# Mutating a minibinder against a DUF6916 domain-containing protein

The target is a DUF6916 domain-containing protein from Comamonadaceae.

Target sequence: MTVELKRQDFMADAVAGLAFELPDGGRLALAVAELRDLPPISSRKEPFAVVLQGPANPAYAQGIVPLLHPVHGRCDVFAVPIARDAQKTLYELIFN

Starting minibinder: SLRKIAEKFADGFLEYIKSKGKLSPEITDGLLKAQAWNLWQEVKDEYGLSFEEFVELLKEVVKER

Predicted starting complex, target first:
């Protein structure tokens, strides 16, 4: 998947229905917890990082996961679980 | 050149993880790979290397800092 997600794709109007797709075809609902600009290192014009909040379970391990975006459809992203407690798992995605 | 790209990555990566405070080695490795994966999508055809080879180059350059 080569769709270039932009910072605006994670802003309030765009994130209704944002989810990871589970292996069984179900959805792991996500909310945007944090959005941060990054310094440029490649051709990407406005690099950023996003922290997504999902339920505590089920949870994805680090790796490439299918993100279901309400506008762009299914996009493969590299997700890093960075925090977890009884209510939530936080995933960091980096678009540099 | 590929080395120059890796040097710029190392600078940006170290600044990013510094801004996040203390991270476990596992999370630090994950964030390196997340940044590497996106950058590798842009350079893989020109330089003909696997993602794993690219990750190892980036780790080596980060260590040199």
């Amino acid at each position: 998947m080569t769709v270039e997600l932009k910072r605006q794709d994670f802003m309030a109007d765009a994130v209704a229905g944002l989810a990871f797709e589970l292996p069984d075809g179900g959805r792991l609902a996500l909310a945007v917890a944090e959005l941060r600009d990054l310094p440029p290192i490649s051709s990407r014009k406005e690099p950023f990082a996003v922290v997504l909040q999902g339920p505590a379970n089920p949870a994805y391990a680090q790796g490439i996961v299918p993100l279901l975006h309400p506008v762009h459809g299914r996009c493969d992203v590299f997700a890093v679980p960075i925090a977890r407690d009884a209510q939530k798992t936080l995933y960091e995605l980096i678009f540099n | 050149s590929l080395r120059k790209i890796a040097e710029k990555f190392a600078d940006g990566f170290l600044e990013y993880i510094k801004s996040k405070g203390k991270l476990s080695p596992e999370i630090t490795d994950g964030l390196l790979k997340a940044q590497a994966w996106n950058l590798w999508q842009e350079v893989k055809d020109e330089y003909g290397l696997s993602f794993e080879e690219f990750v190892e180059l980036l780790k080596e350059v980060v260590k040199e800092r």

All structures and outcomes here are computed rather than measured, with each effect judged by comparing predicted interfaces.

## Round 1: E26Q and N38D

Together, E26Q and N38D in the binder's second helix are predicted to make little difference, so the starting design remains the baseline. Position 26 only brushes the target's Q62, whether as glutamate or glutamine. The binder's N38 hydrogen-bonds to the backbone of target I94. Aspartate, which lacks the amide donor, gives up that bond, settles against target F95 and N96, and hydrogen-bonds to N96. It looks like an even trade of polar contacts at the target's C-terminus.

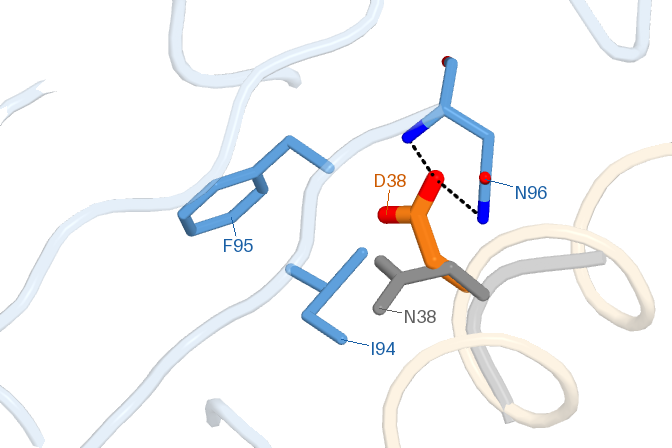
N38D beside target I94, F95 and N96, with the old side chain in gray, the new one in orange and the target's residues in blue. The close-ups each come from a single predicted structure, whose polar contacts are dashed; the description keeps to bonds found in a majority of the models.

## Round 2: Q35W

Q35W, in helix 2, is expected to help, and it enters the baseline. The glutamine lies against target I94 and N96. Tryptophan keeps I94 and reaches over to target L38 and I41, while its backbone hydrogen-bonds to N96. Nearby, the binder's Y16 picks up target R36, and its L31 lets go of I94. The likely reason for the gain is that a broad aromatic ring covers this cluster of aliphatic side chains better than a slim polar amide.

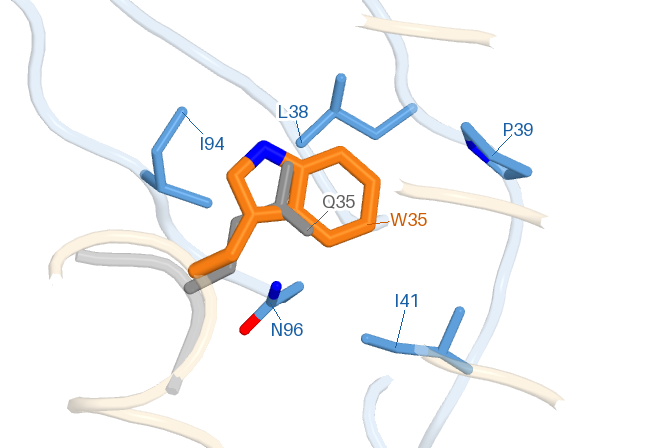
Q35W with target L38, P39, I41, I94 and N96.

## Round 3: L31V

Predicted binding is about the same with L31V, in helix 2, and the mutation is not kept. Leucine rests on target V80 and E92, whereas the shorter valine only grazes V80 and I82. Meanwhile, the binder's Y16 gains packing against target A49 and E92, and its L39 meets target I41. These adjustments may offset the looser fit at position 31.

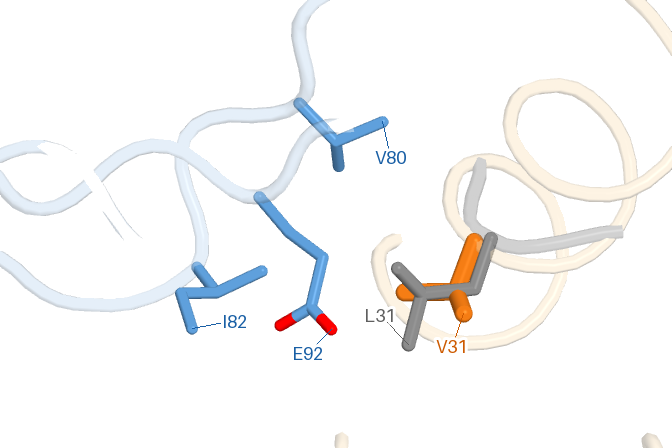
L31V with target V80, I82 and E92.

## Round 4: W37Y and K59R

The pair W37Y and K59R is predicted to be advantageous, and both mutations join the baseline. On helix 2, tyrosine preserves the tryptophan's packing against target I64 and F78 and adds V77. Position 59, on helix 3, makes no lasting contact with the target in either form. Elsewhere, the binder's K8 gains a hydrogen bond to the backbone of target I41 and its L39 reaches target N96, although W35 loses target L38.

The smaller ring may sit more comfortably on this hydrophobic strand surface, but neither mutation is tested alone, so the credit stays with the pair.

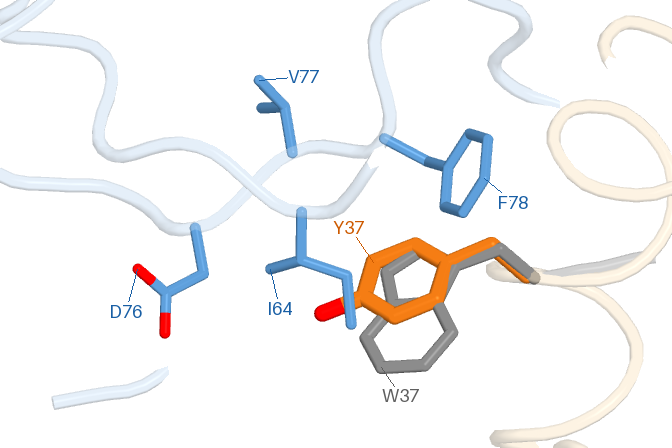
W37Y with target I64, D76, V77 and F78.

## Round 5: K33R

With K33R in helix 2, the design is less likely to bind, by the model, and lysine stays. Both side chains hydrogen-bond to target Q62 and lie against F78. The visible loss is a helical turn away, where the binder's Y37 slips off target V77. Perhaps the bulkier guanidinium group disturbs the neighboring packing, though the contacts at position 33 itself do not explain the drop.

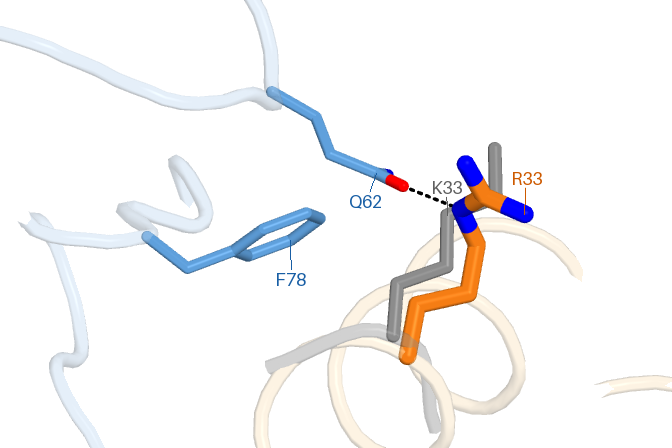
K33R with target Q62 and F78.

## Round 6: L31E and F51G

Combining L31E in helix 2 with F51G in helix 3 is expected to hurt, and neither is carried forward. Glutamate at 31 loses the leucine's contact with target V80 and puts a negative charge beside target E92. Glycine at 51 removes a ring that leans on target F78, and glycine also tends to destabilize helices. Charge repulsion and lost hydrophobic packing are both plausible causes, and this round cannot separate them.

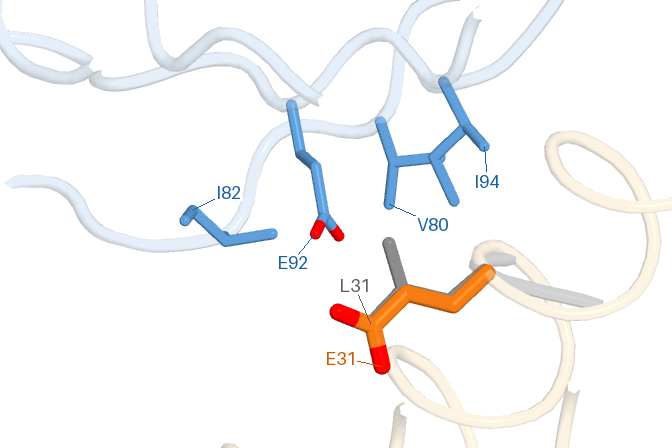
L31E with target V80, I82, E92 and I94.

## Round 7: G30V

G30V, in helix 2, makes predicted binding much weaker, so the baseline keeps its glycine. G30 sits in glancing contact with target Q62, F78 and V80, and valine presses against those same residues. The binder's W35 and N38 gain some contacts, but its K33 comes off target F78, its Y37 comes off target I64, and its K8 loses the bond to the backbone of target I41.

My reading is that glycine lets the helix lie close to the target's strands. A branched side chain would then act as a wedge, making contacts of its own at its neighbors' expense.

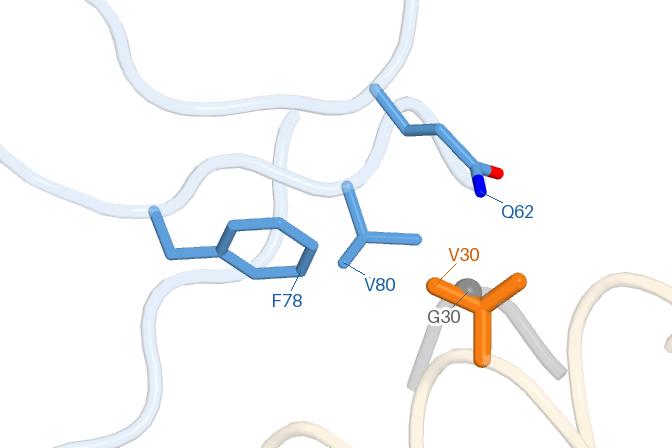
G30V with target Q62, F78 and V80.

## Round 8: L31W

L31W is predicted to be severely damaging and is set aside. Tryptophan exchanges the leucine's packing on target V80 and E92 for contact with I82 and a hydrogen bond to E92. Farther off, the binder's K8 loses its hydrogen bond to target I41, and its L39 parts from target N96. Since valine is tolerated here, the indole is probably too large for the space, and it may shift the binder in a way that the new hydrogen bond cannot repay.

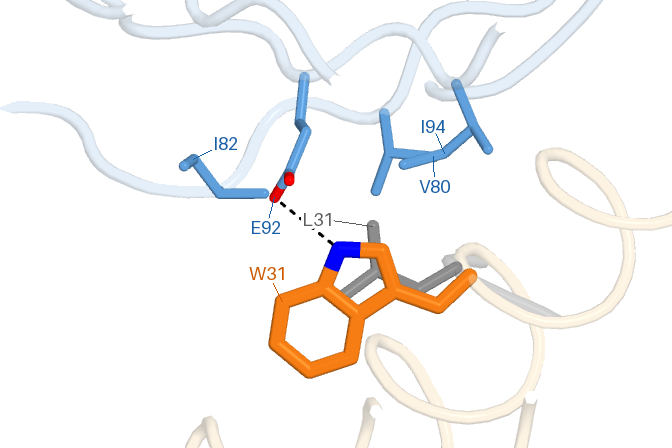
L31W with target V80, I82, E92 and I94.

## Round 9: K8M and N38D

With K8M in helix 1 and N38D in helix 2, the design is about as likely to bind as before, by the model, and the baseline stands. Lysine packs against target I41 and bonds to its backbone, while methionine only skims that residue. Aspartate at 38 again trades the backbone of target I94 for N96, this time also forming a salt bridge with target R44. Gains and losses may cancel, or both mutations may simply matter little.

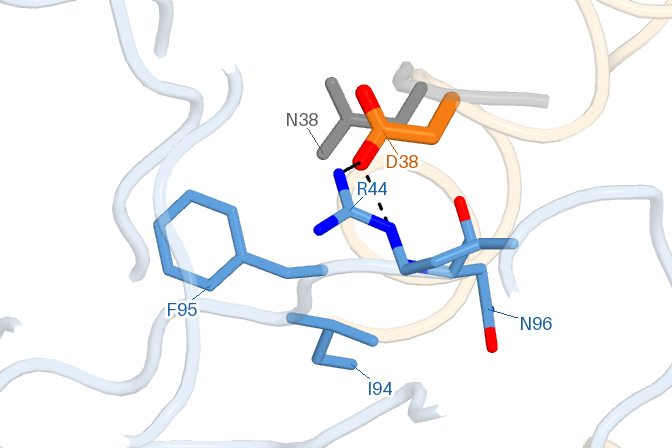
N38D with target R44, I94, F95 and N96.

## Round 10: F54S

Predicted binding is stronger with F54S, in helix 3, and it becomes part of the baseline. Neither phenylalanine nor serine holds a contact with the target, so the interface changes are all indirect. The binder's F9 gains target S42 and N96, and its Y16 gains target A49. In return, the hydrogen bonds from K8 to target I41 and from the W35 backbone to target N96 disappear, as does the packing of binder L39 on N96.

Removing a bulky ring may let the helices settle differently, but the contacts give no firm explanation.

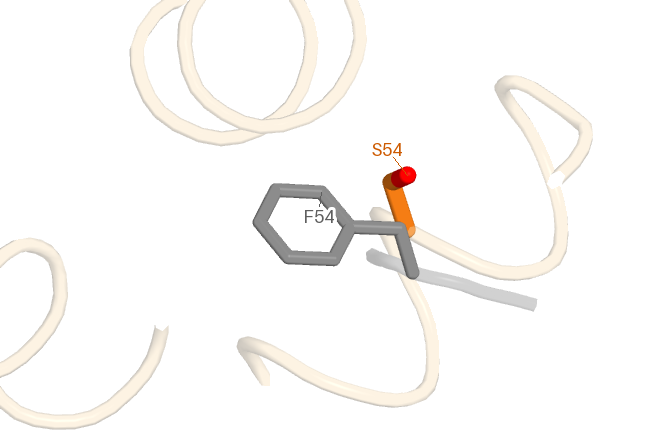
F54S, with no target residue near enough to be drawn.

## Round 11: I27L

I27L, in helix 2, is predicted to be tolerated without bringing a gain, so isoleucine remains. Either isomer sits against target I82. The binder's Y16 loses packing on target R36 and A49, and its L31 loses target E92, apparently at little cost. The contact with I82 seems to accept an aliphatic side chain of this size wherever it branches.

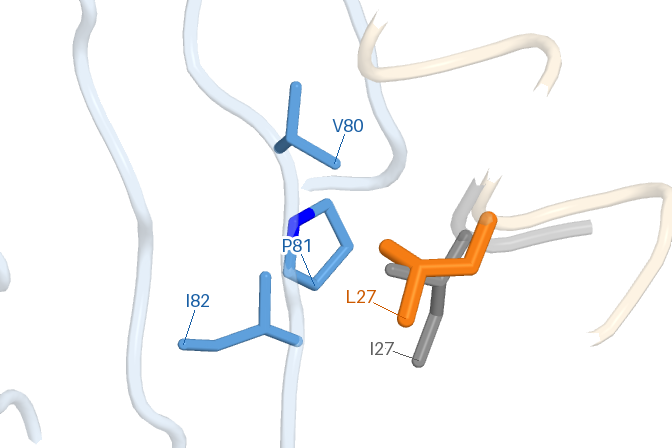
I27L with target V80, P81 and I82.

## Round 12: K33A

K33A is expected neither to help nor to hurt, and it is not adopted. Alanine still touches target F78, as lysine does, and the other contacts hold. This suggests that the part of the side chain nearest the helix is enough and the charge is dispensable. Taken with K33R, position 33 appears to accept trimming more readily than added bulk.

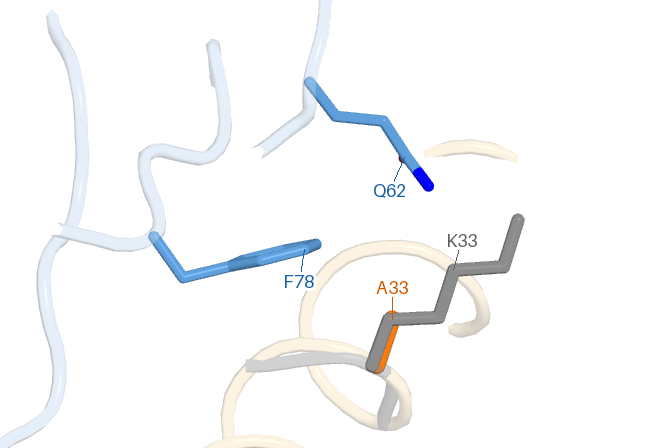
K33A with target Q62 and F78.

## Round 13: G30I and Y37V

G30I and Y37V together leave the design far less likely to bind, by the model, and both are dropped. In the baseline, G30 lies lightly against target Q62, F78 and V80, and Y37 covers target I64 and F78. The mutant cannot be placed on the target with confidence, so there are no new contacts to interpret. Crowding at position 30 would agree with G30V, although losing the aromatic ring at 37 could also contribute.

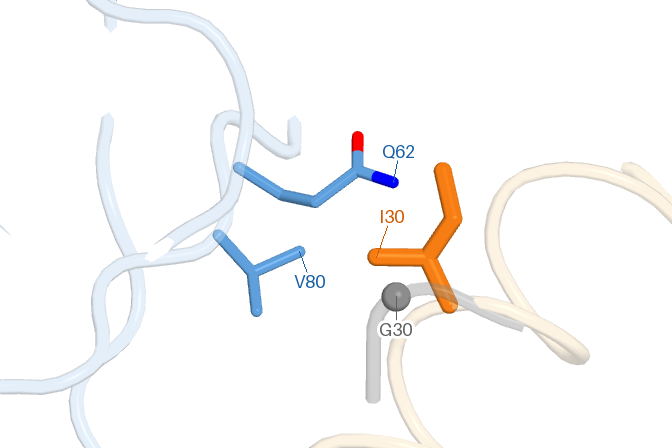
G30I with target Q62 and V80.

## Round 14: E42T

E42T, in helix 2, leaves predicted binding essentially unchanged, and the baseline retains glutamate. That side chain reaches a target loop, lying against S42 and hydrogen-bonding to both the side chain and backbone of S43. Threonine makes only faint contact with target S42, S43 and N96. The lost bonds seem to be worth little, perhaps because water can satisfy these polar groups about as well.

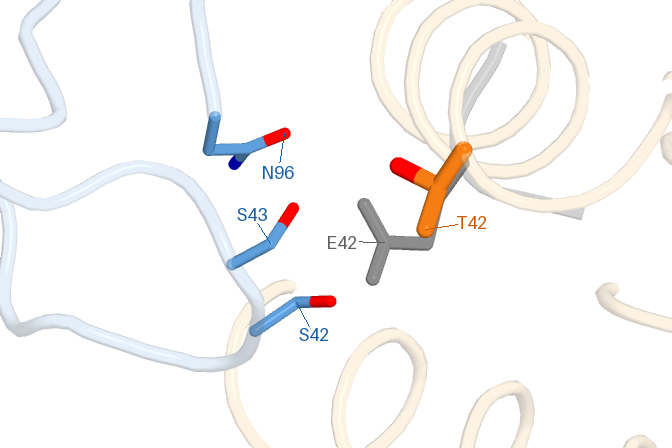
E42T with target S42, S43 and N96.

## Round 15: K20G

The helix 1 mutation K20G is predicted to be neutral and is not taken forward. Lysine forms a salt bridge with target E92, and glycine offers no contact in its place. The binder's S19 also loses its hydrogen bond to target R36, while Y16 switches from packing against R36 to hydrogen-bonding with it. Either the salt bridge contributes little, or the rearrangement makes up for it.

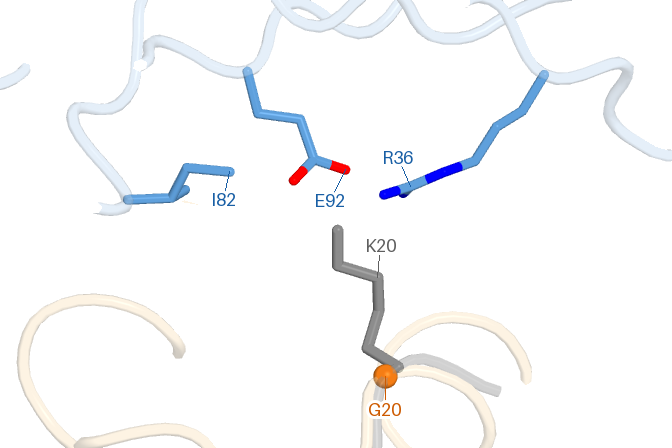
K20G with target R36, I82 and E92.

## Round 16: I27F

I27F is expected to hurt, so the baseline is unchanged. Phenylalanine keeps the isoleucine's contact with target I82 and extends to P81, and no loss of contact accounts for the result. Given that leucine is tolerated, the larger, rigid ring may simply fit this spot less well than an aliphatic side chain.

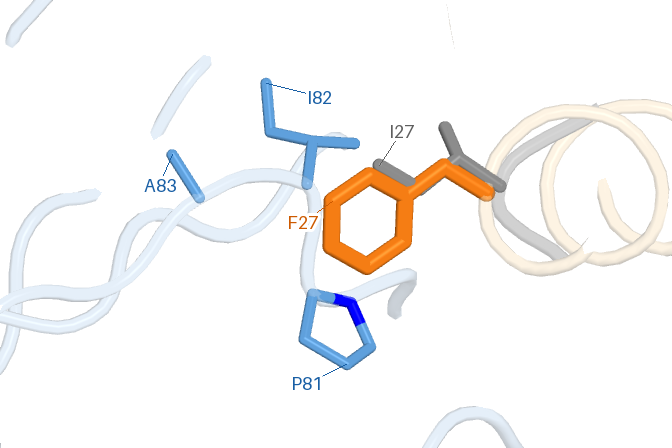
I27F with target P81, I82 and A83.

## The resulting design

The best design is the baseline from round 10, carrying Q35W, W37Y, F54S and K59R. Its predicted binding is much stronger than that of the starting design, and its interface is modelled with confidence.

Final sequence: SLRKIAEKFADGFLEYIKSKGKLSPEITDGLLKAWAYNLWQEVKDEYGLSFEESVELLREVVKER

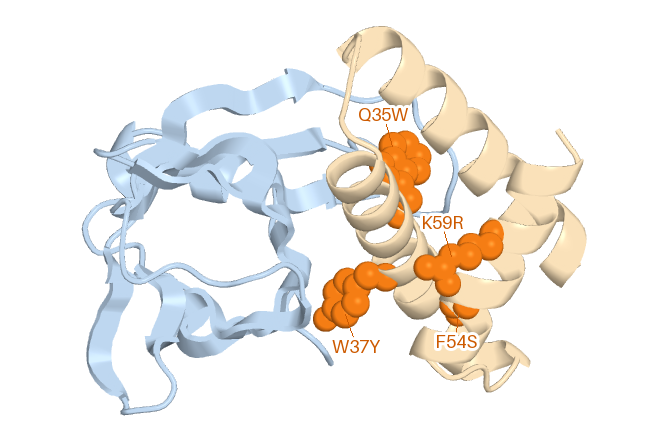
The whole final complex, with the target in pale blue, the binder in pale orange and the side chains that differ from the start as orange spheres.

## What this target wants from a binder

The predictions favor a helix laid closely across the target's hydrophobic strand residues I64, F78, V80, I82 and I94. Aromatic side chains suit binder positions 35 and 37. Tryptophan at 35 spans target I41, I94 and N96 and is favored as a single mutation. Tyrosine at 37 covers target I64 and F78, though its advantage is seen only together with K59R. Away from the interface, serine is preferred to phenylalanine at 54, for reasons that remain unclear.

Earlier in helix 2, the predictions favor modest size: isoleucine or leucine at 27, glycine at 30, and leucine or valine at 31. The modelled interface also rests on binder F9 against the target's I41 loop, Y16 against target R36, L38, A49, E92 and I94, A34 against target F78 and I94, and F51 against target I64 and F78. None of these binder residues is mutated alone, so their preferences are untested.

Polar positions look more forgiving. Alanine at 33, threonine at 42 and glycine at 20 are each tolerated, as is aspartate at 38 in both of its pairings. The predictions argue most strongly against a branched side chain at 30 and tryptophan at 31, and also against phenylalanine at 27, arginine at 33 and, less certainly, an acid at 31 beside target E92. Extra bulk is favored where the target appears to have room for it, as at 35, and a new contact alone is no assurance of stronger predicted binding.